# A nanobody against a bacterial SRPBCC family protein

Target, a bacterial SRPBCC family protein: MSIHFEHSILVPQSPDDVFATLDDFSATPKWLERCTGIEKLEPGPNSEGQALRYSYLEHGRAGVMEGRISVREPGRRLSMIYVDKMMQVTVDFRMALHNDGTELTHAVTIEPKTFFARLFSPMLRRQLPKQTVGAMEKLRGYLASISMKA

Starting nanobody, numbered sequentially along its chain: QVQLVESGGGLVQAGGSLRLSCAASGRTSSIYVMGWFRQAPGKERESVAAINLRNGETHYADSVKGRFTISRDNSKNTVYLQMNSLKPEDTAVYYCAAFPPETLGGLDKGAYWGQGTQVTVSS

Predicted starting complex, target first:
Amino acid sequence: MSIHFEHSILVPQSPDDVFATLDDFSATPKWLERCTGIEKLEPGPNSEGQALRYSYLEHGRAGVMEGRISVREPGRRLSMIYVDKMMQVTVDFRMALHNDGTELTHAVTIEPKTFFARLFSPMLRRQLPKQTVGAMEKLRGYLASISMKA
Amino acid sequence: QVQLVESGGGLVQAGGSLRLSCAASGRTSSIYVMGWFRQAPGKERESVAAINLRNGETHYADSVKGRFTISRDNSKNTVYLQMNSLKPEDTAVYYCAAFPPETLGGLDKGAYWGQGTQVTVSS
């Protein structure tokens, strides 16, 4: 079965500014622990269906997942699906206006594709919340750092 | 830093039995899951059976349920695959695999693999 966790934070930046930060894949490694890069596999503006290659480093081991932008609604929602031989991972960000800032919700869904991957589910259920909350706190810090220039 | 050695393959008549063994050596304490894959000529490698070494939970491919049993020898770091009621379609090279927790990002990057052992089931 799938493993799902979501977490919300309040940030003072506008939904458009938060979206622009998430939509800048070259910046993702600056706030997302373990991400070493997201490469766009086609030139041009970001759009739904944009092919991506997600590179990561986990416990000293490098890996790659192939993916795409699955939902892109500027200022409101950005979602990607990544796959490898073991799993499909859906990464979802939703932005809502909250006072003068944003309520940002990040949801991650992991779907094991093999029964080997399913046997890791207890470990995944323990790790995913911690990683998701940590990523959101680093994103909060990153957003603050780039906003201070304005 | 983990080595896996399979044994027990061979030629057997349909309906017969074989028991495969996979001996792990090296830094085996970090292994979380062990199991068996197989690859027939012209086909992609497929999962056969697996066991979680922490809680003993097992899983089997539908094609082998009721015929194959995975087990573990706690004293020897050895995993077994008992294969009963063998069929010609079970003919394949069988690979043992060991998965530390960090392999969730890629089987071929973090998993340890044995060399494979041939199983041939004649009709």
């Amino acid at each position: 079965m799938s493993i799902h966790f979501e977490h919300s934070i309040l940030v003072p930046q506008s939904p458009d500014d938060v979206f622009a930060t998430l939509d800048d894949f070259s910046a993702t490694p600056k706030w997302l622990e373990r991400c070493t890069g997201i490469e766009k596999l086609e030139p041009g503006p970001n759009s739904e269906g944009q092919a991506l290659r997600y590179s990561y480093l986990e416990h000293g081991r490098a890996g790659v997942m192939e993916g795409r932008i699955s939902v892109r609604e500027p200022g409101r929602r950005l979602s990607m699906i990544y796959v490898d031989k073991m799993m499909q991972v859906t990464v979802d960000f939703r932005m809502a206006l909250h006072n003068d800032g944003t309520e940002l919700t990040h949801a991650v869904t992991i779907e094991p594709k093999t029964f080997f991957a399913r046997l890791f589910s207890p470990m995944l259920r323990r790790q995913l919340p911690k990683q998701t909350v940590g990523a959101m706190e680093k994103l909060r810090g990153y957003l603050a750092s780039i906003s201070m220039k304005a | 830093q983990v080595q896996l050695v399979e044994s027990g393959g061979g030629l057997v008549q349909a309906g017969g039995s074989l028991r495969l063994s996979c001996a792990a050596s090296g830094r085996t304490s970090s292994i979380y899951v062990m199991g068996w894959f197989r690859q027939a000529p012209g086909k992609e490698r497929e999962s056969v059976a697996a066991i979680n070494l922490r809680n003993g939970e097992t899983h089997y491919a539908d094609s082998v349920k009721g015929r194959f049993t995975i087990s573990r020898d706690n004293s020897k770091n050895t995993v077994y695959l008992q294969m009963n009621s063998l069929k010609p379609e079970d003919t394949a090279v069988y690979y043992c695999a060991a998965f530390p927790p960090e392999t969730l990002g890629g089987l071929d990057k973090g998993a340890y693999w044995g060399q494979g052992t041939q199983v041939t089931v004649s009709s």

Every structure and outcome here reflects a computed view of the interface, not a laboratory measurement.

## Contacts across the three loops

Round 1 changed the binder from V to I at position 33, N to L at position 52 and L to F at position 107, and predicted binding was reduced. In the parent sequence, the best design so far, V33 lay against target F116, L119 and F120, N52 hydrogen-bonded to the backbone of target L119, and L107 touched target M86. Leucine's side chain could not have kept that hydrogen bond, but the variant was not placed reliably and no single mutation could be blamed.

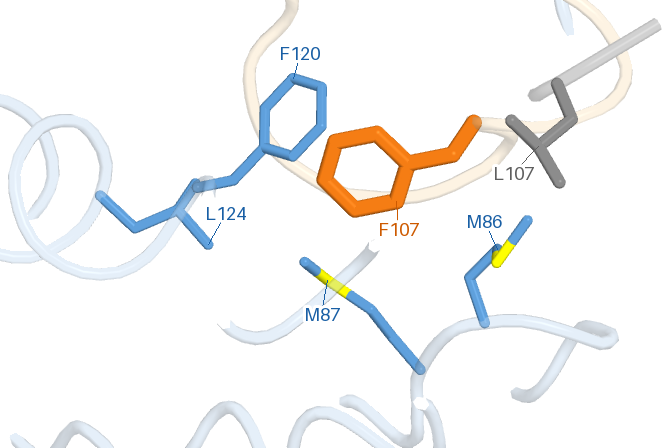
L to F at binder position 107, with the old side chain gray, the new one orange, and target M86, M87, F120 and L124 blue. Dashes in these pictures mark polar contacts in a single prediction; only those that persist from model to model count as bonds in the text.

Round 2 paired N to T at position 55 with G to S at position 110, leaving predicted binding essentially unchanged. Binder N55 had no stable partner and G110 only grazed target R61, so there may have been little to lose. The variant's placement was uncertain, and the parent sequence was kept.

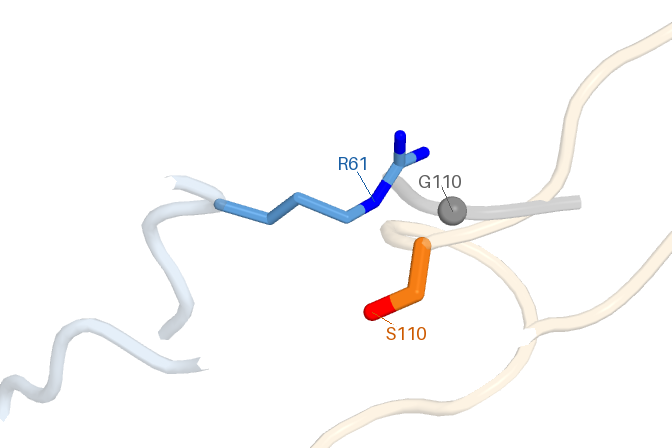
G to S at binder position 110, beside target R61.

In round 3, K to N at position 109 was predicted to be harmless, though it was not adopted. Both side chains merely brushed target R61, A62 and G63.

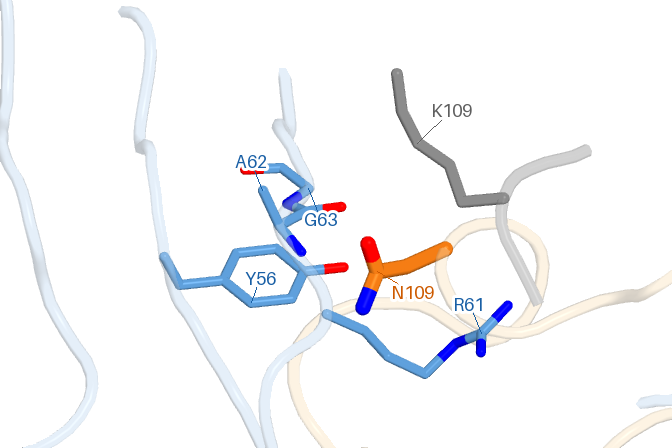
K to N at binder position 109, with target Y56, R61, A62 and G63.

With F to D at position 99 in round 4, the modelled interaction got weaker. Binder F99 had rested against target F116 and F120. The variant had no dependable pose, plausibly because a small, charged carboxylate is costly to bury against aromatic rings.

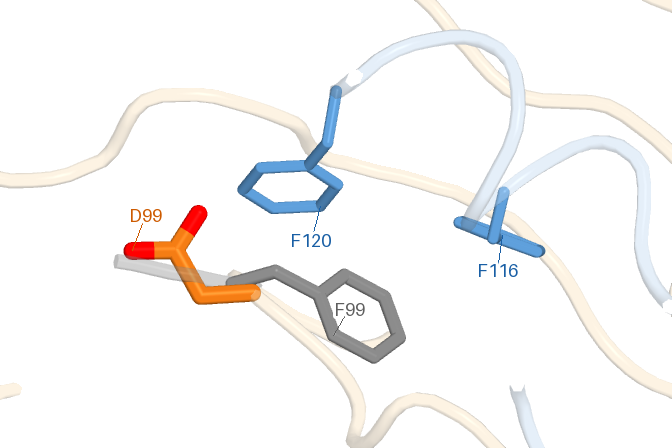
F to D at binder position 99, overlaid on the parent's pose with target F116 and F120.

Round 5 combined N to D at position 52, L to F at position 104 and K to E at position 109, and scored below the parent sequence. It altered the binder's hydrogen-bond partner for target L119, a leucine touching target F120 and L124, and a lysine near target R61. Without a trustworthy pose, the effects could not be separated.

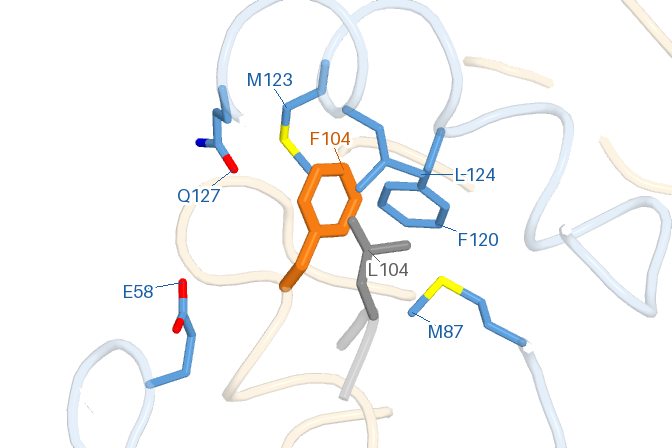
L to F at binder position 104, overlaid on the parent's pose near target F120, M123 and L124.

Predicted binding was about the same after G to E at position 106 in round 6. The glycine had no lasting contact, while the glutamate skimmed target R61 through V64. Binder L104 also reached target A117, and binder L107 reached target F116, but these additions brought no net benefit and the mutation was dropped.

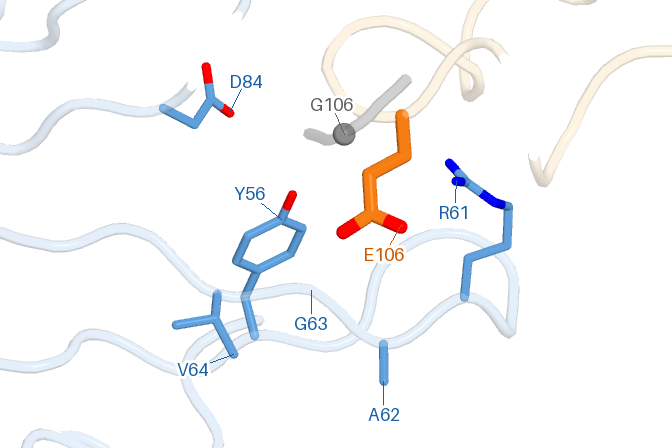
G to E at binder position 106, with target R61, A62, G63 and V64.

## The aromatic side chains at positions 32 and 99

Round 7, Y to M at position 32 with N to D at position 52, was predicted to be harmful. Binder Y32 had covered target F120 and M123, and no reliable pose emerged for the variant. Methionine lacks the flat ring, and aspartate cannot donate a hydrogen bond as asparagine can, so either loss might have mattered.

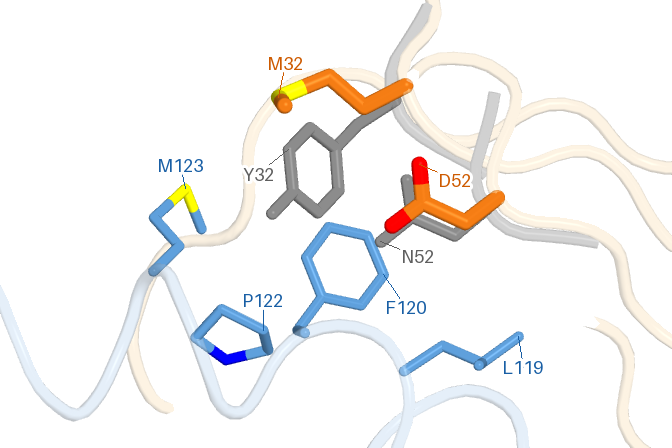
Y to M at binder position 32 and N to D at position 52, overlaid on the parent's pose with target L119, F120, P122 and M123.

Round 8 changed F to Y at position 99, and predicted binding improved. The ring kept target F116 and F120 and added M86. Binder L107 gained target M87, A117 and F120, while binder L104 left F120. Tyrosine apparently preserved the aromatic packing that aspartate could not supply, while letting CDR3 settle differently. This variant became the parent sequence.

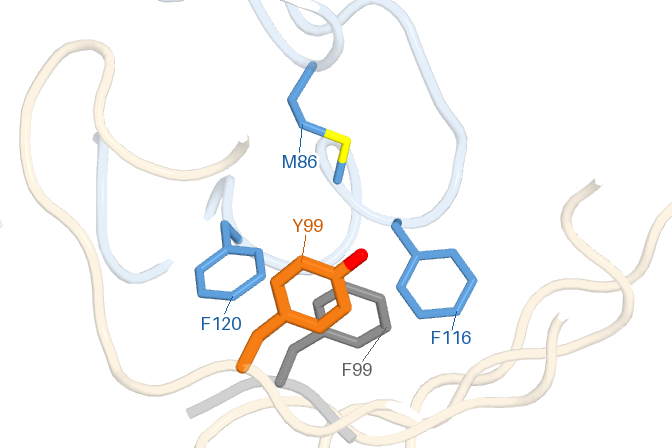
F to Y at binder position 99, with target M86, F116 and F120.

In round 9, Y to F at position 32 weakened the modelled interaction. The tyrosine had lain against target F120 and M123, and the variant could not be positioned with confidence. Only a hydroxyl was removed, suggesting a role for it that those packing contacts did not explain.

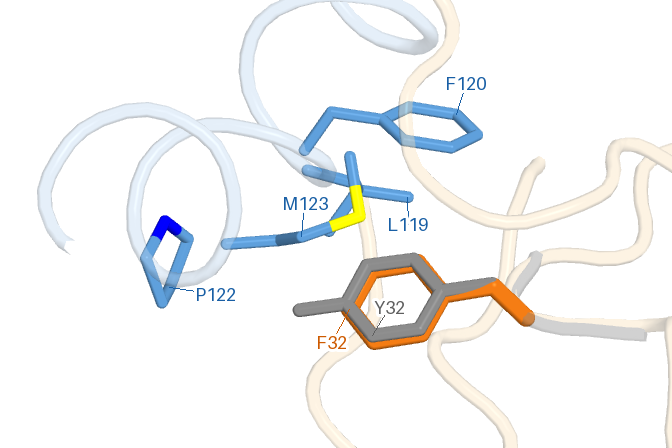
Y to F at binder position 32, overlaid on the parent's pose with target L119, F120, P122 and M123.

## CDR3 and its neighbouring loops

Round 10 brought E to G at position 102, G to I at position 105 and K to N at position 109, and the modelled interaction got much stronger. Binder E102, by then against target F120, gave way to a glycine making only glancing contacts. Binder G105 had offered a backbone hydrogen bond to target Y56, whereas isoleucine nestled against target Y54, Y56 and M65, a surface suited to a branched hydrocarbon.

Binder N109 kept the lysine's backbone hydrogen bond to target R61, traded packing at target G63 for Y56 and R61, and added hydrogen bonds to the target backbone at E58 and R61. That mutation had been neutral alone in round 3, so any benefit from it probably depended on the altered loop. All three mutations were carried forward.

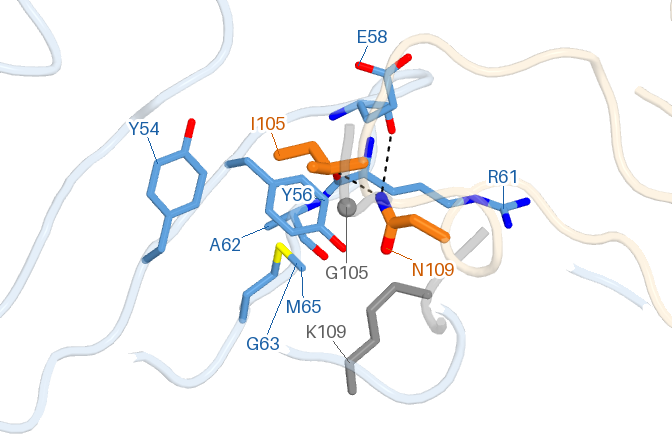
K to N at binder position 109 and G to I at position 105, with target Y54, Y56, E58, R61 and M65.

Round 11 changed Y to E at position 99 and I to V at position 105, and predicted binding was sharply reduced. No convincing pose remained. A charge facing target F116 and F120 recalled round 4, although the shorter valine may also have covered less of target Y54, Y56 and M65.

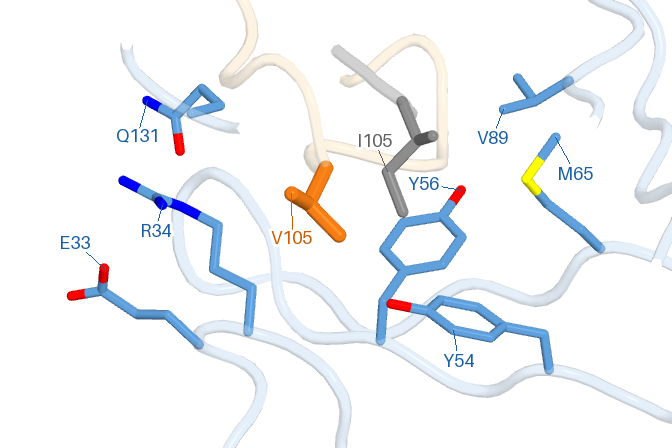
I to V at binder position 105, overlaid on the parent's pose near target Y54, Y56 and M65.

The round 12 variant, T to Y at position 58 with Y to A at position 112, scored below the parent sequence. Binder position 58 still just grazed target L119, while position 112 lost its light touch on target R61. Hydrogen bonds from binder P101, N109 and A111 to target H59, E58 and R61, respectively, disappeared, though N109 gained one to target A62. The loop may have needed Y112 for support.

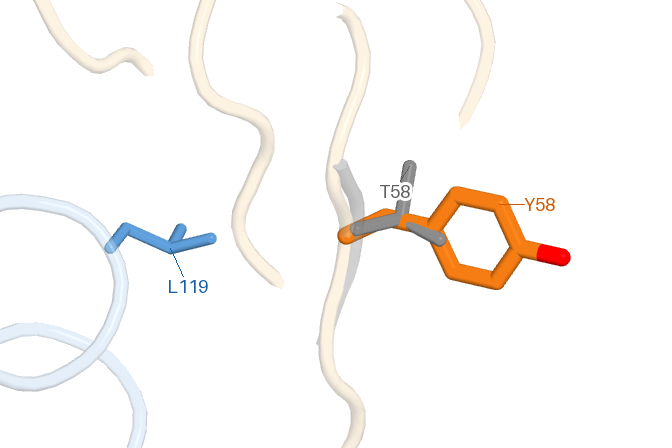
T to Y at binder position 58, beside target L119.

Together, Y to F at position 32 and G to E at position 102 were predicted to be harmful in round 13. In this parent, binder Y32 hydrogen-bonded to the backbone of target M123. Phenylalanine lost that bond and the contact with target F120, offering a possible reason for round 9. The backbone of binder E102 bonded to target Q131, but binder V33 lost target F116 and L119, and binder P101 lost its bond to target H59.

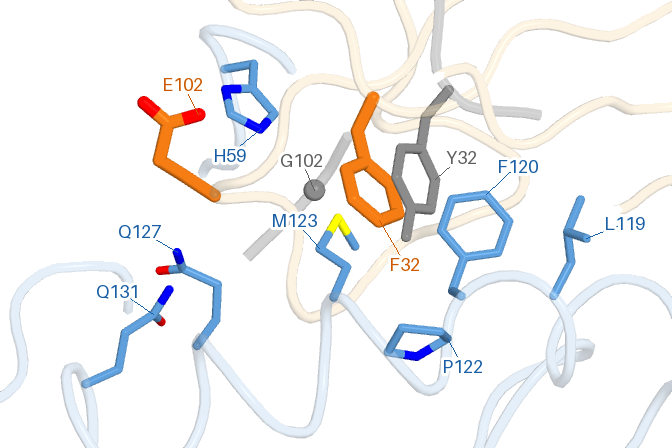
Y to F at binder position 32 and G to E at position 102, with target H59, F120, M123 and Q131.

Round 14 joined N to T at position 55 with P to N at position 101 and scored above the parent sequence, replacing it. Neither new residue made much contact: position 55 lost a faint touch on target P122, and position 101 gave up its backbone bond to target H59. Elsewhere, binder T103 and N109 exchanged hydrogen bonds to target E58 for bonds to target H59 and A62, respectively, and binder L104 gained target L124. The benefit was probably indirect, perhaps from releasing proline's backbone constraint, though the pair was not separated.

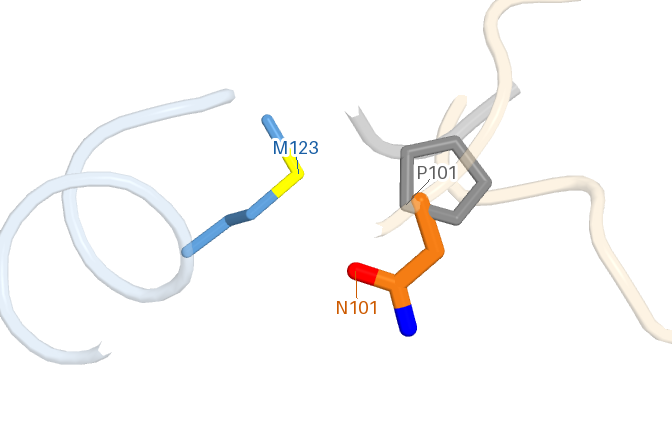
P to N at binder position 101, near target M123.

## Around the target's helices and its E58 to R61 segment

In round 15, A to K at position 50 and Y to H at position 112 made the modelled interaction far weaker. Binder A50 had sat against target F116, and binder Y112 against target R61. The variant had no reliable placement. A long, charged lysine would plausibly fit poorly in alanine's place, though histidine may have contributed.

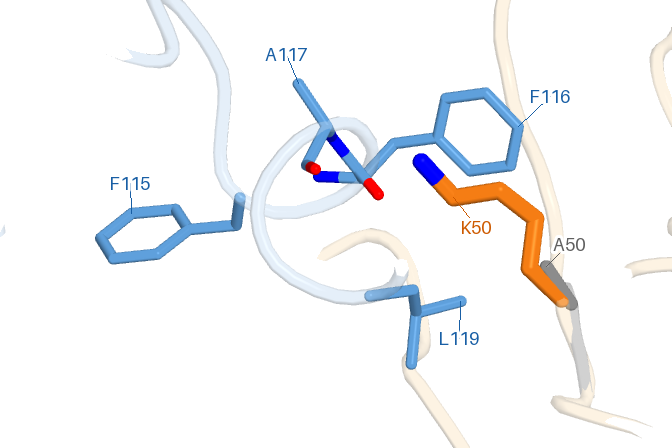
A to K at binder position 50, overlaid on the parent's pose with target F115, F116, A117 and L119.

Round 16, T to S at position 58 with L to K at position 104, scored far below the parent sequence. Serine, like threonine, hardly met target L119. Binder L104, however, had lodged among target I110, L124, Q127, L128 and Q131, and lysine lay instead against target Y56 and E58. Leaving that largely nonpolar pocket was the likelier cost.

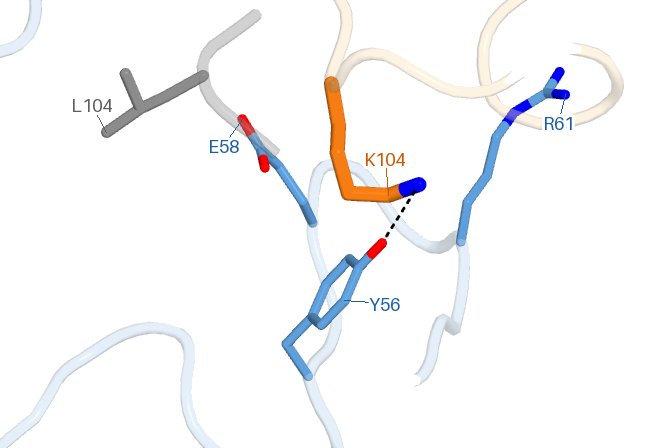
L to K at binder position 104, with the earlier binder overlaid on the new pose beside target Y56, E58 and R61.

Round 17 changed only L to D at position 104, and predicted binding was greatly reduced. Aspartate lost the same pocket contacts and sat near the like charge of target E58, while binder P100 and T103 lost interactions with target H59. Since both charges had fared badly, lost hydrophobic packing was a better common explanation than repulsion.

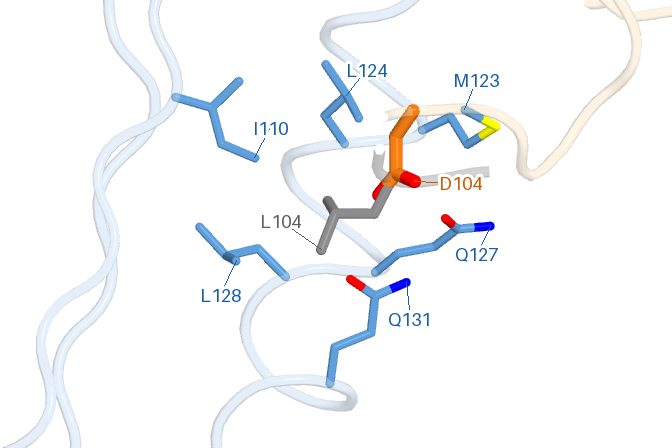
L to D at binder position 104, with target I110, L124, Q127, L128 and Q131.

Round 18 combined N to S at position 52, T to I at position 103 and A to W at position 111, a set predicted to be very harmful. Serine no longer reached target L119, and isoleucine touched target E58 and H59 without threonine's hydrogen bond. Tryptophan reached target F116 and F120, but binder V33 and Y99 lost F116, suggesting that the large ring displaced existing packing.

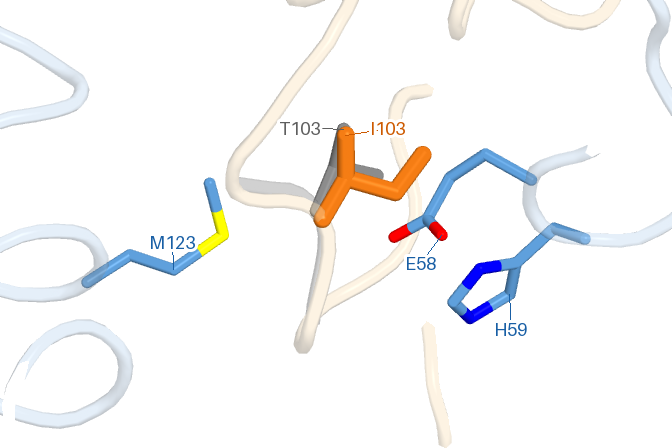
T to I at binder position 103, with target E58, H59 and M123.

## The interface as a whole

The best design came from round 14. It carried N to T at position 55, F to Y at 99, P to N at 101, E to G at 102, G to I at 105 and K to N at 109. Its interface was confidently modelled, and predicted binding was much improved over the start.

Final nanobody: QVQLVESGGGLVQAGGSLRLSCAASGRTSSIYVMGWFRQAPGKERESVAAINLRTGETHYADSVKGRFTISRDNSKNTVYLQMNSLKPEDTAVYYCAAYPNGTLIGLDNGAYWGQGTQVTVSS

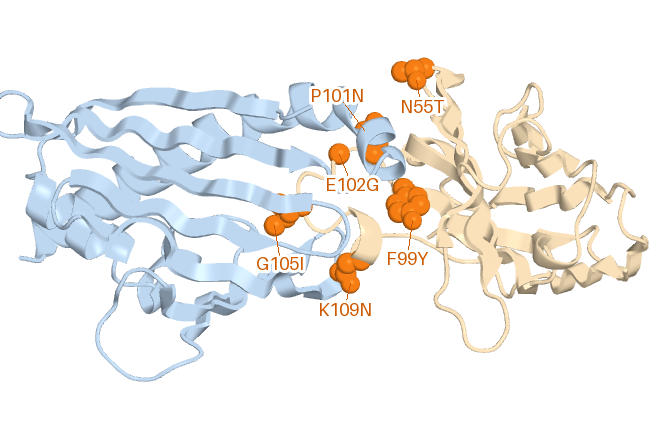
The final complex, with the target pale blue, the binder pale orange and side chains that differ from the start as orange spheres.

The predictions favored nonpolar cover for target F116, L119 and F120, supplied by binder Y99, V33, F37 and a small A50. They also favored hydrophobic CDR3 side chains: L104 in the pocket by target L124 and L128, I105 against target Y54, Y56 and M65, and L107 by target M86 and M87. Around this packing, binder Y32 and N52 hydrogen-bonded to the target backbone, T103 bonded to target H59, and the binder backbone from 109 to 111 held target R61, with Y112 alongside.

Single mutations gave the clearest guidance: the predictions favored tyrosine over phenylalanine at binder positions 32 and 99, and disfavored aspartate at 99 and 104. Combined mutations argued, less directly, against lysine at 50 or 104, bulk at 111, and replacing N52 or Y112.